# A nanobody at the surface of a DUF3024 protein

The surface covered by this nanobody brought together three parts of its target, a DUF3024 domain-containing protein from Pseudonocardiaceae: a helix end with the loop that follows it, several strands, and the C-terminal tail. Every structure and every judgment about binding here came from computation rather than measurement.

Target sequence: MSPVPEFALRQVERWCAQKVPERMRDEIRVECKRRGRSLTIVERRAPSPLLGSDWTEQKVAQLRLGEDDVWSVMWADRNGRWRSYPEAPRAAQPVPLLEEIDSNPHGVFWG

Starting nanobody: QVQLQESGGGLVQAGGSLRLSCAASGNTRDILFMGWYRQAPGKEREFVAAIFGNRPFNYADSVKGRFTISRDNAKNTVYLQMNSLKPEDTAVYYCASGDGDYWGQGTQVTVSS

Predicted starting complex, target first:
């Protein structure tokens, strides 16, 4: 199977970079991690006396490119396991799924 | 473009509680990062609380343990639950986007002794 298309990766990376105002990047970031045919979106928060010496990492969503080259979106349950999100139809491009993550109508993305 | 509307303010006795609401309309990607600010007469506007996604981001030291920020994503509404209110909490409360580009009109909270 081919890797994730470069255009799709850059689209998701750009979307992630736009989630946090530049003035806040030393406190909070949204990042995209590619592994195989999956793009995992995470929210990271800066170290603090209460959080420890390392940036934290919270799963937000995962975009999966199927064998048919159609994207689906997953959410992370409270145990950190990826669960299907049938409320968003599978899509030929990431954008419709990114819009669903933005609107977060069922509250399952963003922690 | 985002429009923000606060509600829920009023007069309450010290020790009481109020819940403020901030209803947002417009582009939902601009409301992921939201906050509450307040301004008392003769003072500068000060930060109260912020939320990013579904989780609180930060609270002012003066309200920690008494105030809770939250949101209802289906309603595009951010809340500020204010408990154990003190006269010092008397102010106009504003909701705003995290980048500071969009502000509500404010709602008055008055805490009497």
């Amino acid at each position: 199977m081919s890797p994730v298309p470069e255009f799709a990766l850059r689209q998701v990376e750009r979307w992630c970079a736009q989630k946090v105002p530049e003035r806040m990047r030393d406190e909070i970031r949204v990042e995209c991690k590619r592994r195989g045919r999956s793009l995992t979106i995470v929210e990271r928060r800066a170290p603090s006396p209460l959080l420890g010496s390392d940036w934290t990492e919270q799963k937000v969503a995962q975009l999966r490119l199927g064998e048919d080259d159609v994207w689906s979106v997953m959410w992370a349950d409270r145990n950190g396991r990826w669960r299907s999100y049938p409320e968003a139809p599978r899509a030929a491009q990431p954008v419709p799924l990114l819009e669903e993550i933005d609107s977060n109508p069922h509250g399952v993305f963003w922690g | 473009q985002v429009q923000l509307q606060e509600s829920g303010g009023g007069l309450v006795q010290a020790g009481g509680s109020l819940r403020l609401s901030c209803a947002a309309s417009g582009n939902t990607r601009d409301i992921l990062f939201m906050g509450w600010y307040r301004q008392a007469p003769g003072k500068e506007r000060e930060f109260v609380a912020a939320i990013f996604g579904n989780r609180p981001f930060n609270y002012a030291d003066s309200v920690k343990g008494r105030f809770t920020i939250s949101r209802d994503n289906a309603k595009n509404t951010v809340y500020l639950q204010m408990n154990s209110l003190k006269p010092e909490d008397t102010a106009v409360y504003y909701c705003a986007s995290g980048d500071g580009d969009y502000w509500g009109q404010g709602t008055q909270v008055t805490v009497s002794s």

Residues are numbered sequentially along each chain, not by an antibody scheme, and belong to the binder unless marked as the target's. At the start, CDR2 lay across the strands and tail, CDR1 met target K19 and D102, and CDR3 reached target R23.

## CDR1 and the target's tail

Following the mutation T to P at position 28, the target was predicted to be bound better than by the starting design. The threonine in CDR1 had only grazed target D102 and S103, whereas proline rested against both. Its rigid ring may have steadied the loop against this short helix. Proline was carried forward.

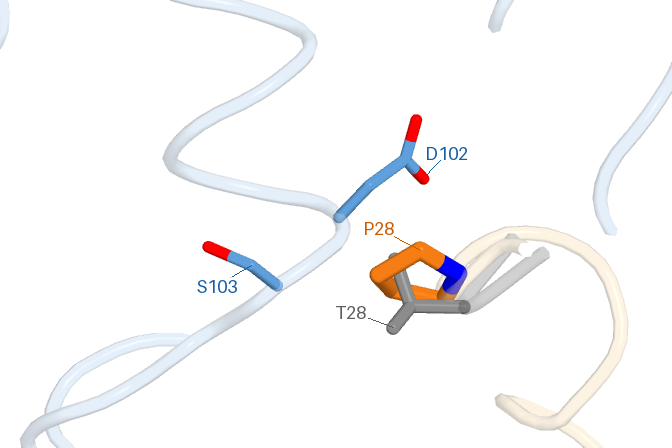
T to P at position 28 beside target D102 and S103, with the old side chain gray, the new one orange and target residues blue. The close-ups each come from a single predicted structure, whose polar contacts are dashed; the description keeps to bonds found in a majority of the models.

With N to V at position 54 in place, the binder fell far short of the best design so far in the predictions. N54, in CDR2, had hydrogen-bonded to target N104 and to the backbone of the tail at G107, F109, W110 and G111. Valine, whose side chain cannot make such bonds, merely leaned on target G111. Losing that polar network was the likely cause.

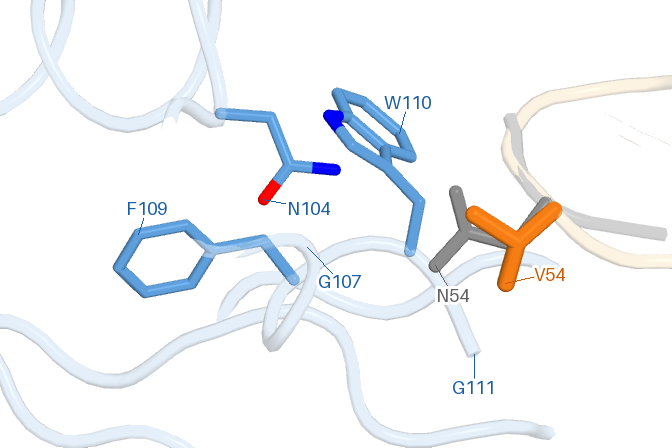
N to V at position 54, with target N104, G107, F109, W110 and G111.

## The patch around target P21 and M24

The next candidate combined P to S at position 28, F to P at position 57 and D to S at position 99, and its predicted affinity sank far below the best design so far. No reliable binding arrangement emerged. It had removed the proline by the short helix, the CDR2 ring against target M24, E27 and I28, and a CDR3 side chain touching target P21, so no single mutation could be blamed.

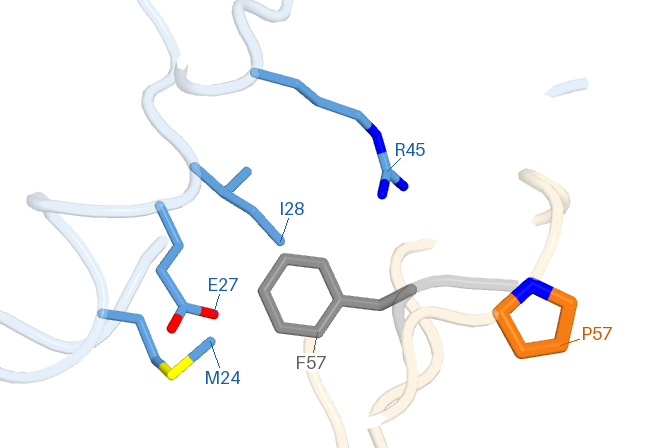
F to P at position 57, with target M24, E27, I28 and R45.

R to S at position 29 and G to R at position 98 left the nanobody a stronger predicted binder. Serine traded contact with target D102 for a hydrogen bond to target K19. In CDR3, arginine kept glycine's backbone bond to target R23, lay against target P21 and bonded to the backbone of target Q18. Helix ends expose carbonyls, which plausibly suited it. D99 also gained a salt bridge to target R23. Both mutations were kept, their separate contributions unknown.

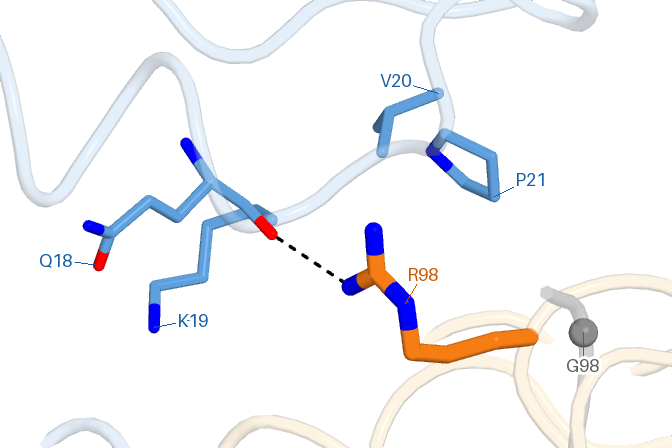
G to R at position 98, with target Q18, K19, V20 and P21.

F to L at position 33, F to L at position 57 and R to G at position 98 made a predicted step back from the best design so far. Residue 33 shifted from target M24 to P21, residue 57 lost target M24 and E27, and glycine gave up the bond to target Q18. Any of these losses could have mattered.

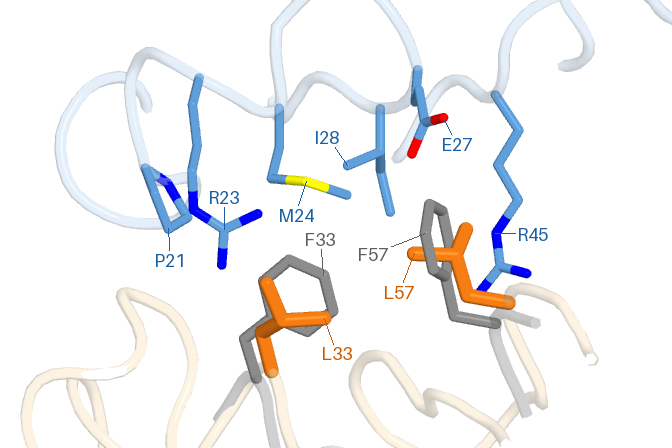
F to L at positions 57 and 33, with target P21, R23, M24, E27, I28 and R45.

After F to W at position 52 and F to I at position 57, binding was expected to be much poorer, and the model could not place the nanobody with confidence. F52 had sat among target V20, I28, V30, E43 and W110. Enlarging that ring while reshaping its CDR2 neighbor may have spoiled the fit.

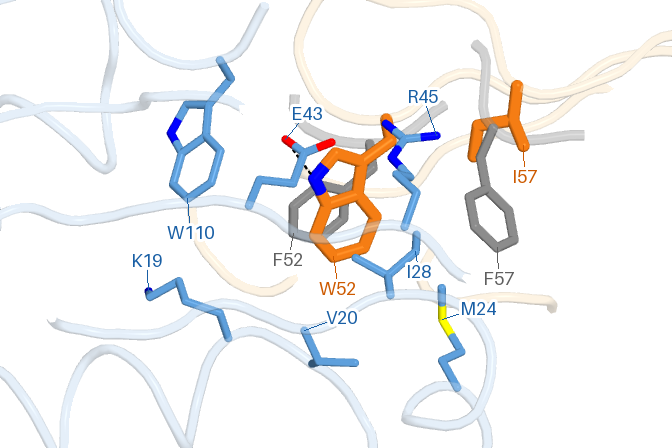
F to W at position 52 and F to I at position 57, with target V20, M24, I28, E43, R45 and W110.

With F to L at position 57 alone, the binder roughly matched the best design so far in the predictions. Leucine held target I28 and R45 while releasing M24 and E27, so the ring's extra reach seemed dispensable. This suggested that the earlier triple mutant containing this leucine had suffered from its changes at 33 or 98. Phenylalanine stayed.

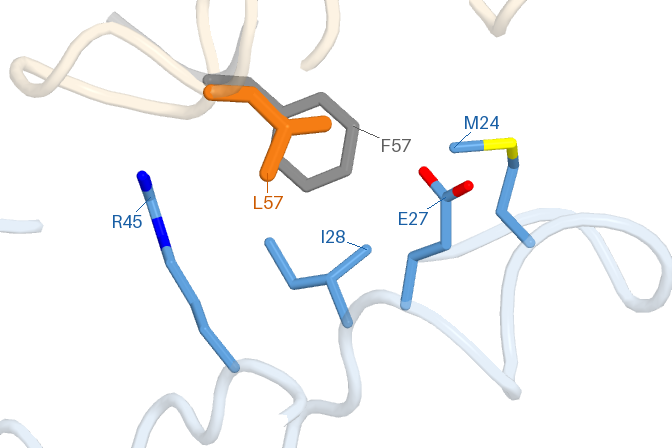
F to L at position 57, with target M24, E27, I28 and R45.

For the candidate with I to Q at position 31, F to W at position 57 and D to F at position 99, predicted affinity rose above the best design so far. Residue 31 had no lasting target contact in either form, and tryptophan touched the same residues as phenylalanine had. The clearest change was at 99, which exchanged its salt bridge with target R23 for a ring against target V20, P21, M24 and I28, keeping its backbone bond to R23. Covering that greasy patch was a plausible source of the gain, though it was never tested alone. All three mutations were carried forward.

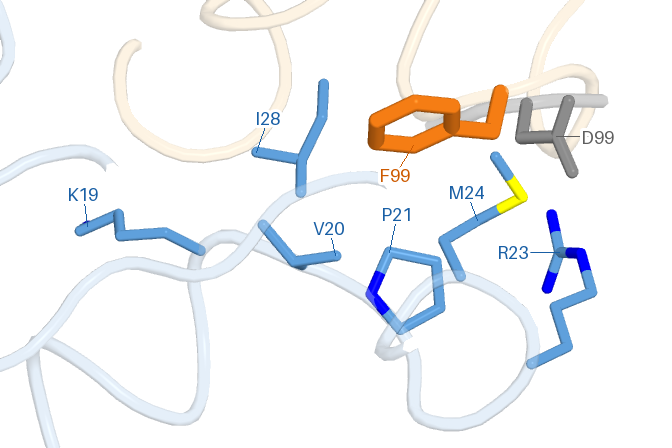
D to F at position 99, with target V20, P21, R23, M24 and I28.

## The strands and the neighboring loops

F to W at position 52 and N to D at position 54 left a weaker predicted binder. Tryptophan added a hydrogen bond to target E43 but lost the backbone bond to target R45. Aspartate still bonded to target N104, but no longer to the backbone of target G107 and F109, probably because it cannot donate to carbonyls as an amide can.

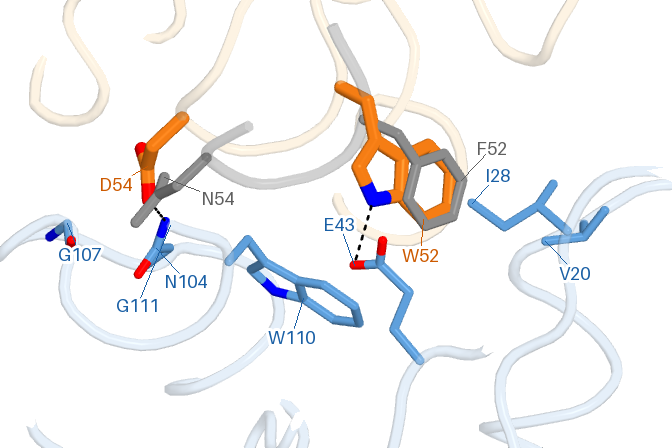
F to W at position 52 and N to D at position 54, with target V20, I28, E43, N104, G107 and W110.

R to L at position 98 with D to T at position 101 brought a large predicted setback. Leucine could not bond to the backbone of target Q18, and threonine lost the salt bridge that D101 had by then formed with target R23. F99 also loosened its hold, suggesting that these charged residues helped seat CDR3.

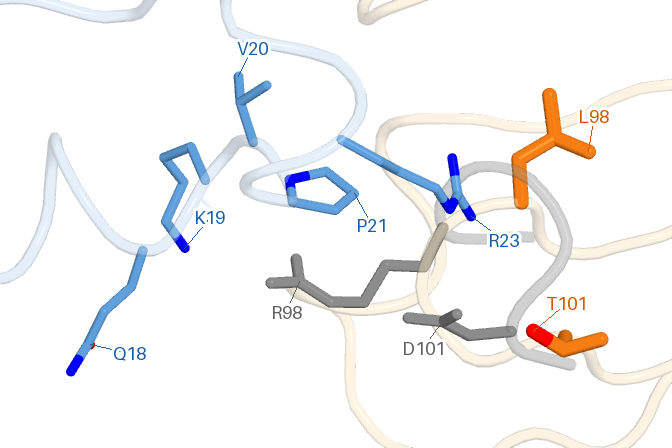
R to L at position 98 and D to T at position 101, with target Q18, K19, P21 and R23.

Following G to F at position 53, N to T at position 54 and F to Y at position 99, the target was predicted to be bound far less well. No dependable complex was found to explain why. Added bulk beside target W110, loss of the amide bonding to the tail, and a hydroxyl in the greasy patch were all possible causes.

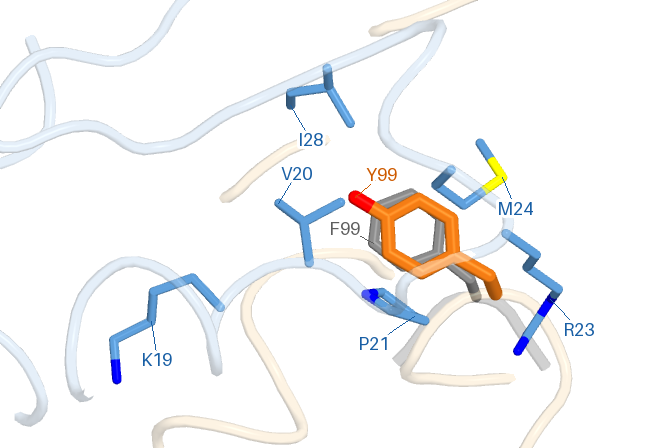
F to Y at position 99, with target V20, P21, R23, M24 and I28.

Carrying L to F at position 32, F to M at position 52 and P to Q at position 56, the binder badly underperformed the best design so far in the predictions. F32, in CDR1, added target V30 to its contacts with K19 and W110. Methionine, however, kept only target I28, and glutamine lost proline's backbone bond to target R45. CDR2 appeared to have lost much of its footing on the strands.

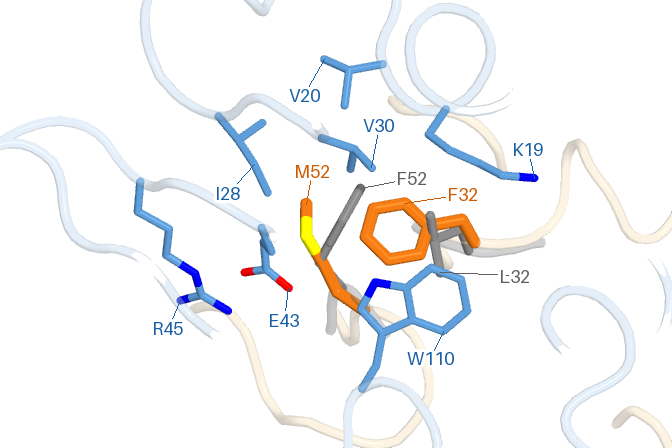
F to M at position 52 and L to F at position 32, with target K19, V20, I28, V30, R45 and W110.

With R to D at position 55, computed affinity dropped far below the best design so far. Despite the nearby positive charge of target R45, arginine had lain along that residue, bonded to it through the backbone and formed a salt bridge with target E43. Aspartate made only a hydrogen bond to target Q58. Both length and positive charge probably mattered here.

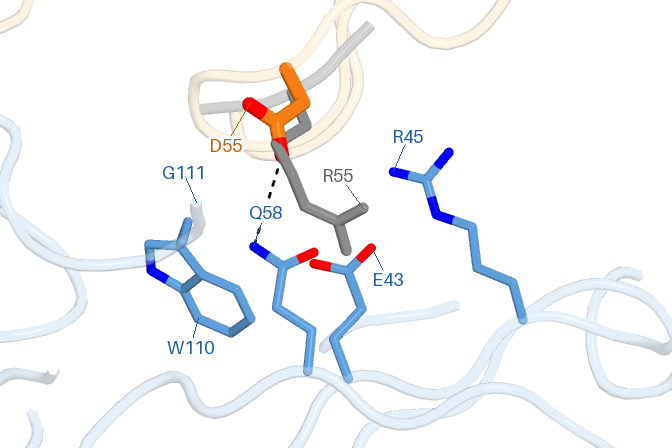
R to D at position 55, with target E43, R45 and Q58.

F to W at position 52, P to S at position 56 and R to Y at position 98 produced a much weaker predicted binder. Tryptophan again bonded to target E43, but residues 52, 55 and 56 all lost their backbone bonds to target R45. Tyrosine abandoned target Q18 and only brushed M24. Both CDR2 and CDR3 thus seemed less firmly held.

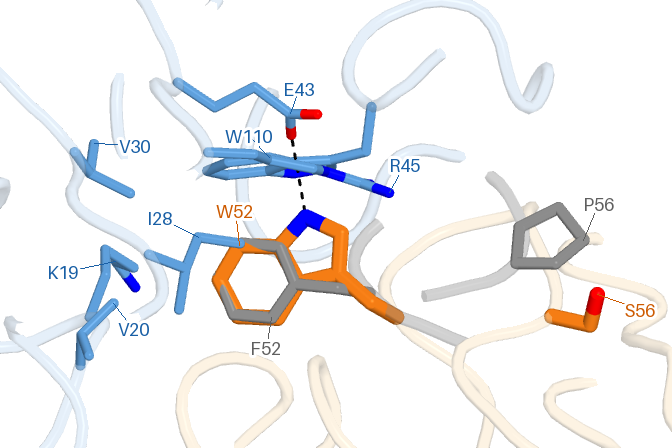
F to W at position 52 and P to S at position 56, with target V20, I28, V30, E43, R45 and W110.

P to K at position 56 made no appreciable predicted difference. Lysine kept the backbone bond to target R45, so this contact apparently did not require a proline ring. Proline was retained.

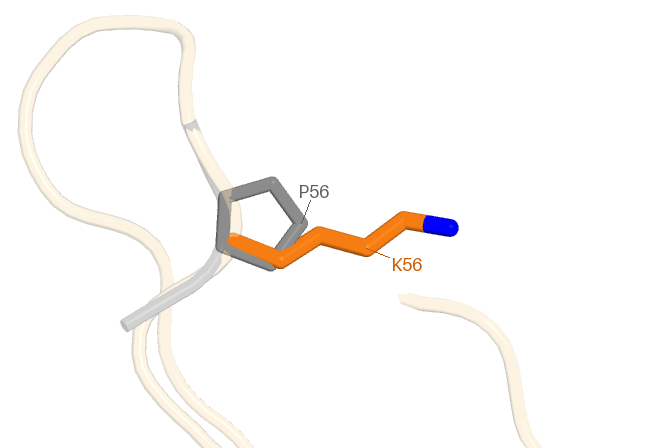
P to K at position 56, with no target residue near enough to be drawn.

## The CDR2 turn beside target W110

After S to R at position 29, N to G at position 54 and W to L at position 57, binding was expected to be worse than with the best design so far. Arginine left target K19 for D102, and leucine released target M24 and E27. Glycine replaced the amide's bonds with a backbone bond to target W110. The loss was smaller than with valine at 54, perhaps because glycine could still follow the tail closely, although the other mutations clouded that comparison.

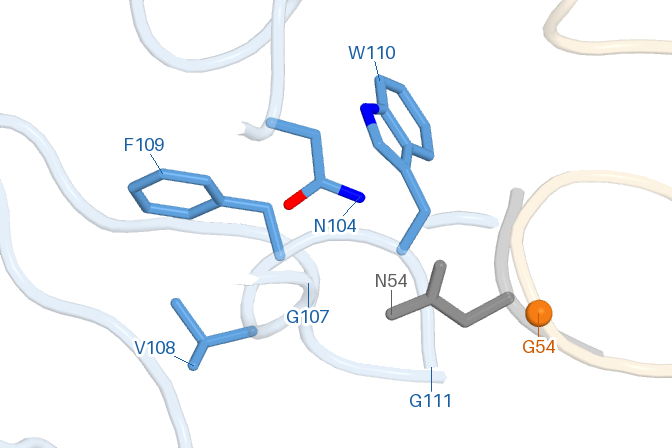
N to G at position 54, with target N104, G107, F109, W110 and G111.

With G to M at position 53 in place, the binder trailed the best design so far by a wide predicted margin. Glycine had hardly touched target W110, while methionine pressed against target N104 and W110. The added contact did not explain the result; the turn may have needed glycine's small size or backbone freedom.

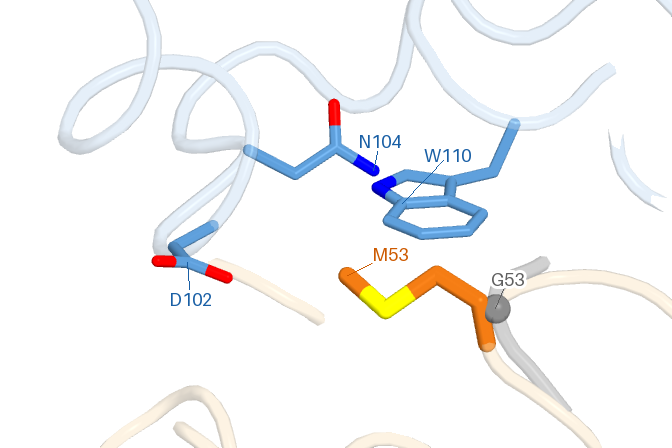
G to M at position 53, with target D102, N104 and W110.

For P to I at position 28, F to V at position 52 and G to D at position 53, predicted affinity fell far below the best design so far, and the binder's placement was uncertain. This candidate removed the CDR1 proline, shrank the ring on the strands and put a charge beside target W110. Their effects could not be separated.

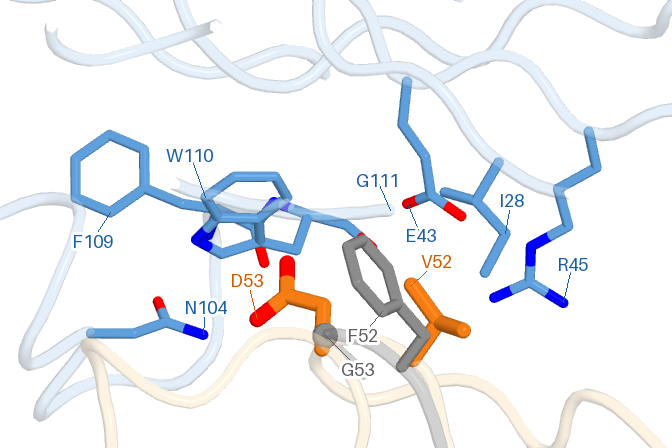
F to V at position 52 and G to D at position 53, laid onto the earlier design's pose, with target I28, E43, R45, N104 and W110.

L to F at position 32, N to Q at position 54 and R to K at position 98 left a far weaker predicted binder. F32 added contacts with target W15 and D102, but glutamine only rested on target W110, and lysine lost the bond to target Q18. Similar chemistry apparently could not replace the geometry of the original side chains.

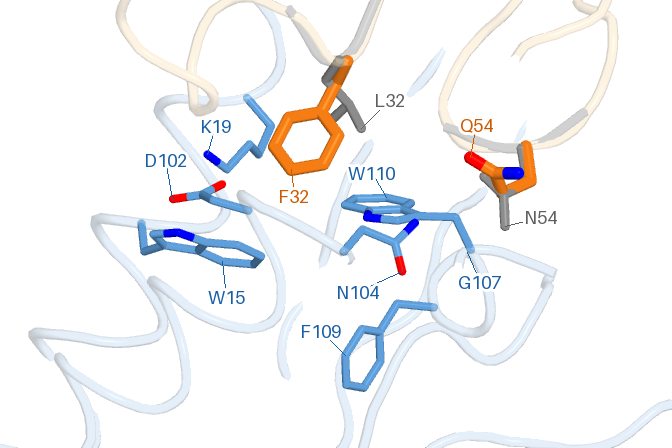
N to Q at position 54 and L to F at position 32, with target W15, K19, D102, N104 and W110.

## The whole interface

The best design overall carried T to P at position 28, R to S at position 29, I to Q at position 31, F to W at position 57, G to R at position 98 and D to F at position 99. It was predicted to bind far better than the starting nanobody, with a confidently modelled interface.

Its sequence: QVQLQESGGGLVQAGGSLRLSCAASGNPSDQLFMGWYRQAPGKEREFVAAIFGNRPWNYADSVKGRFTISRDNAKNTVYLQMNSLKPEDTAVYYCASRFGDYWGQGTQVTVSS

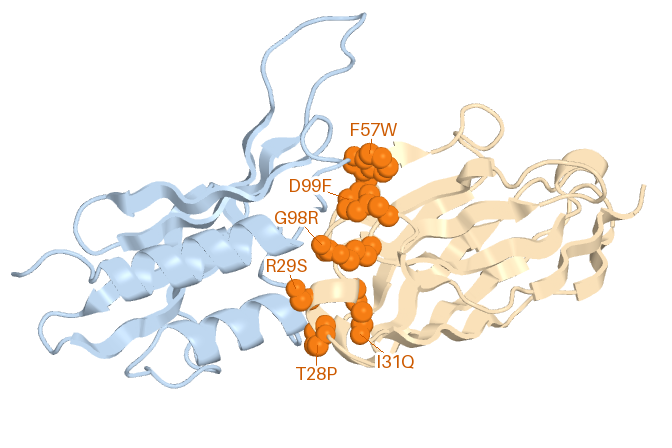
The final complex, with the target pale blue, the binder pale orange and side chains that differ from the start as orange spheres.

The predictions favored a CDR2 with phenylalanine at 52 against the strands, glycine at 53, asparagine at 54 bonding to the tail, and arginine at 55 paired with target E43. Position 56 accepted proline or lysine, and 57 suited an aromatic ring, with leucine tolerated. In CDR1, they favored proline at 28 against the short helix, alongside S29 and L32 at target K19. In CDR3, the favored combination was R98 reaching the helix end, F99 covering the hydrophobic patch and D101 pairing with target R23, although none was tested alone.

The predictions argued most directly against bulk at 53, valine in place of the amide at 54, and negative charge at 55. Every candidate that replaced F52, N54 or R98 also fared worse, usually with other mutations present.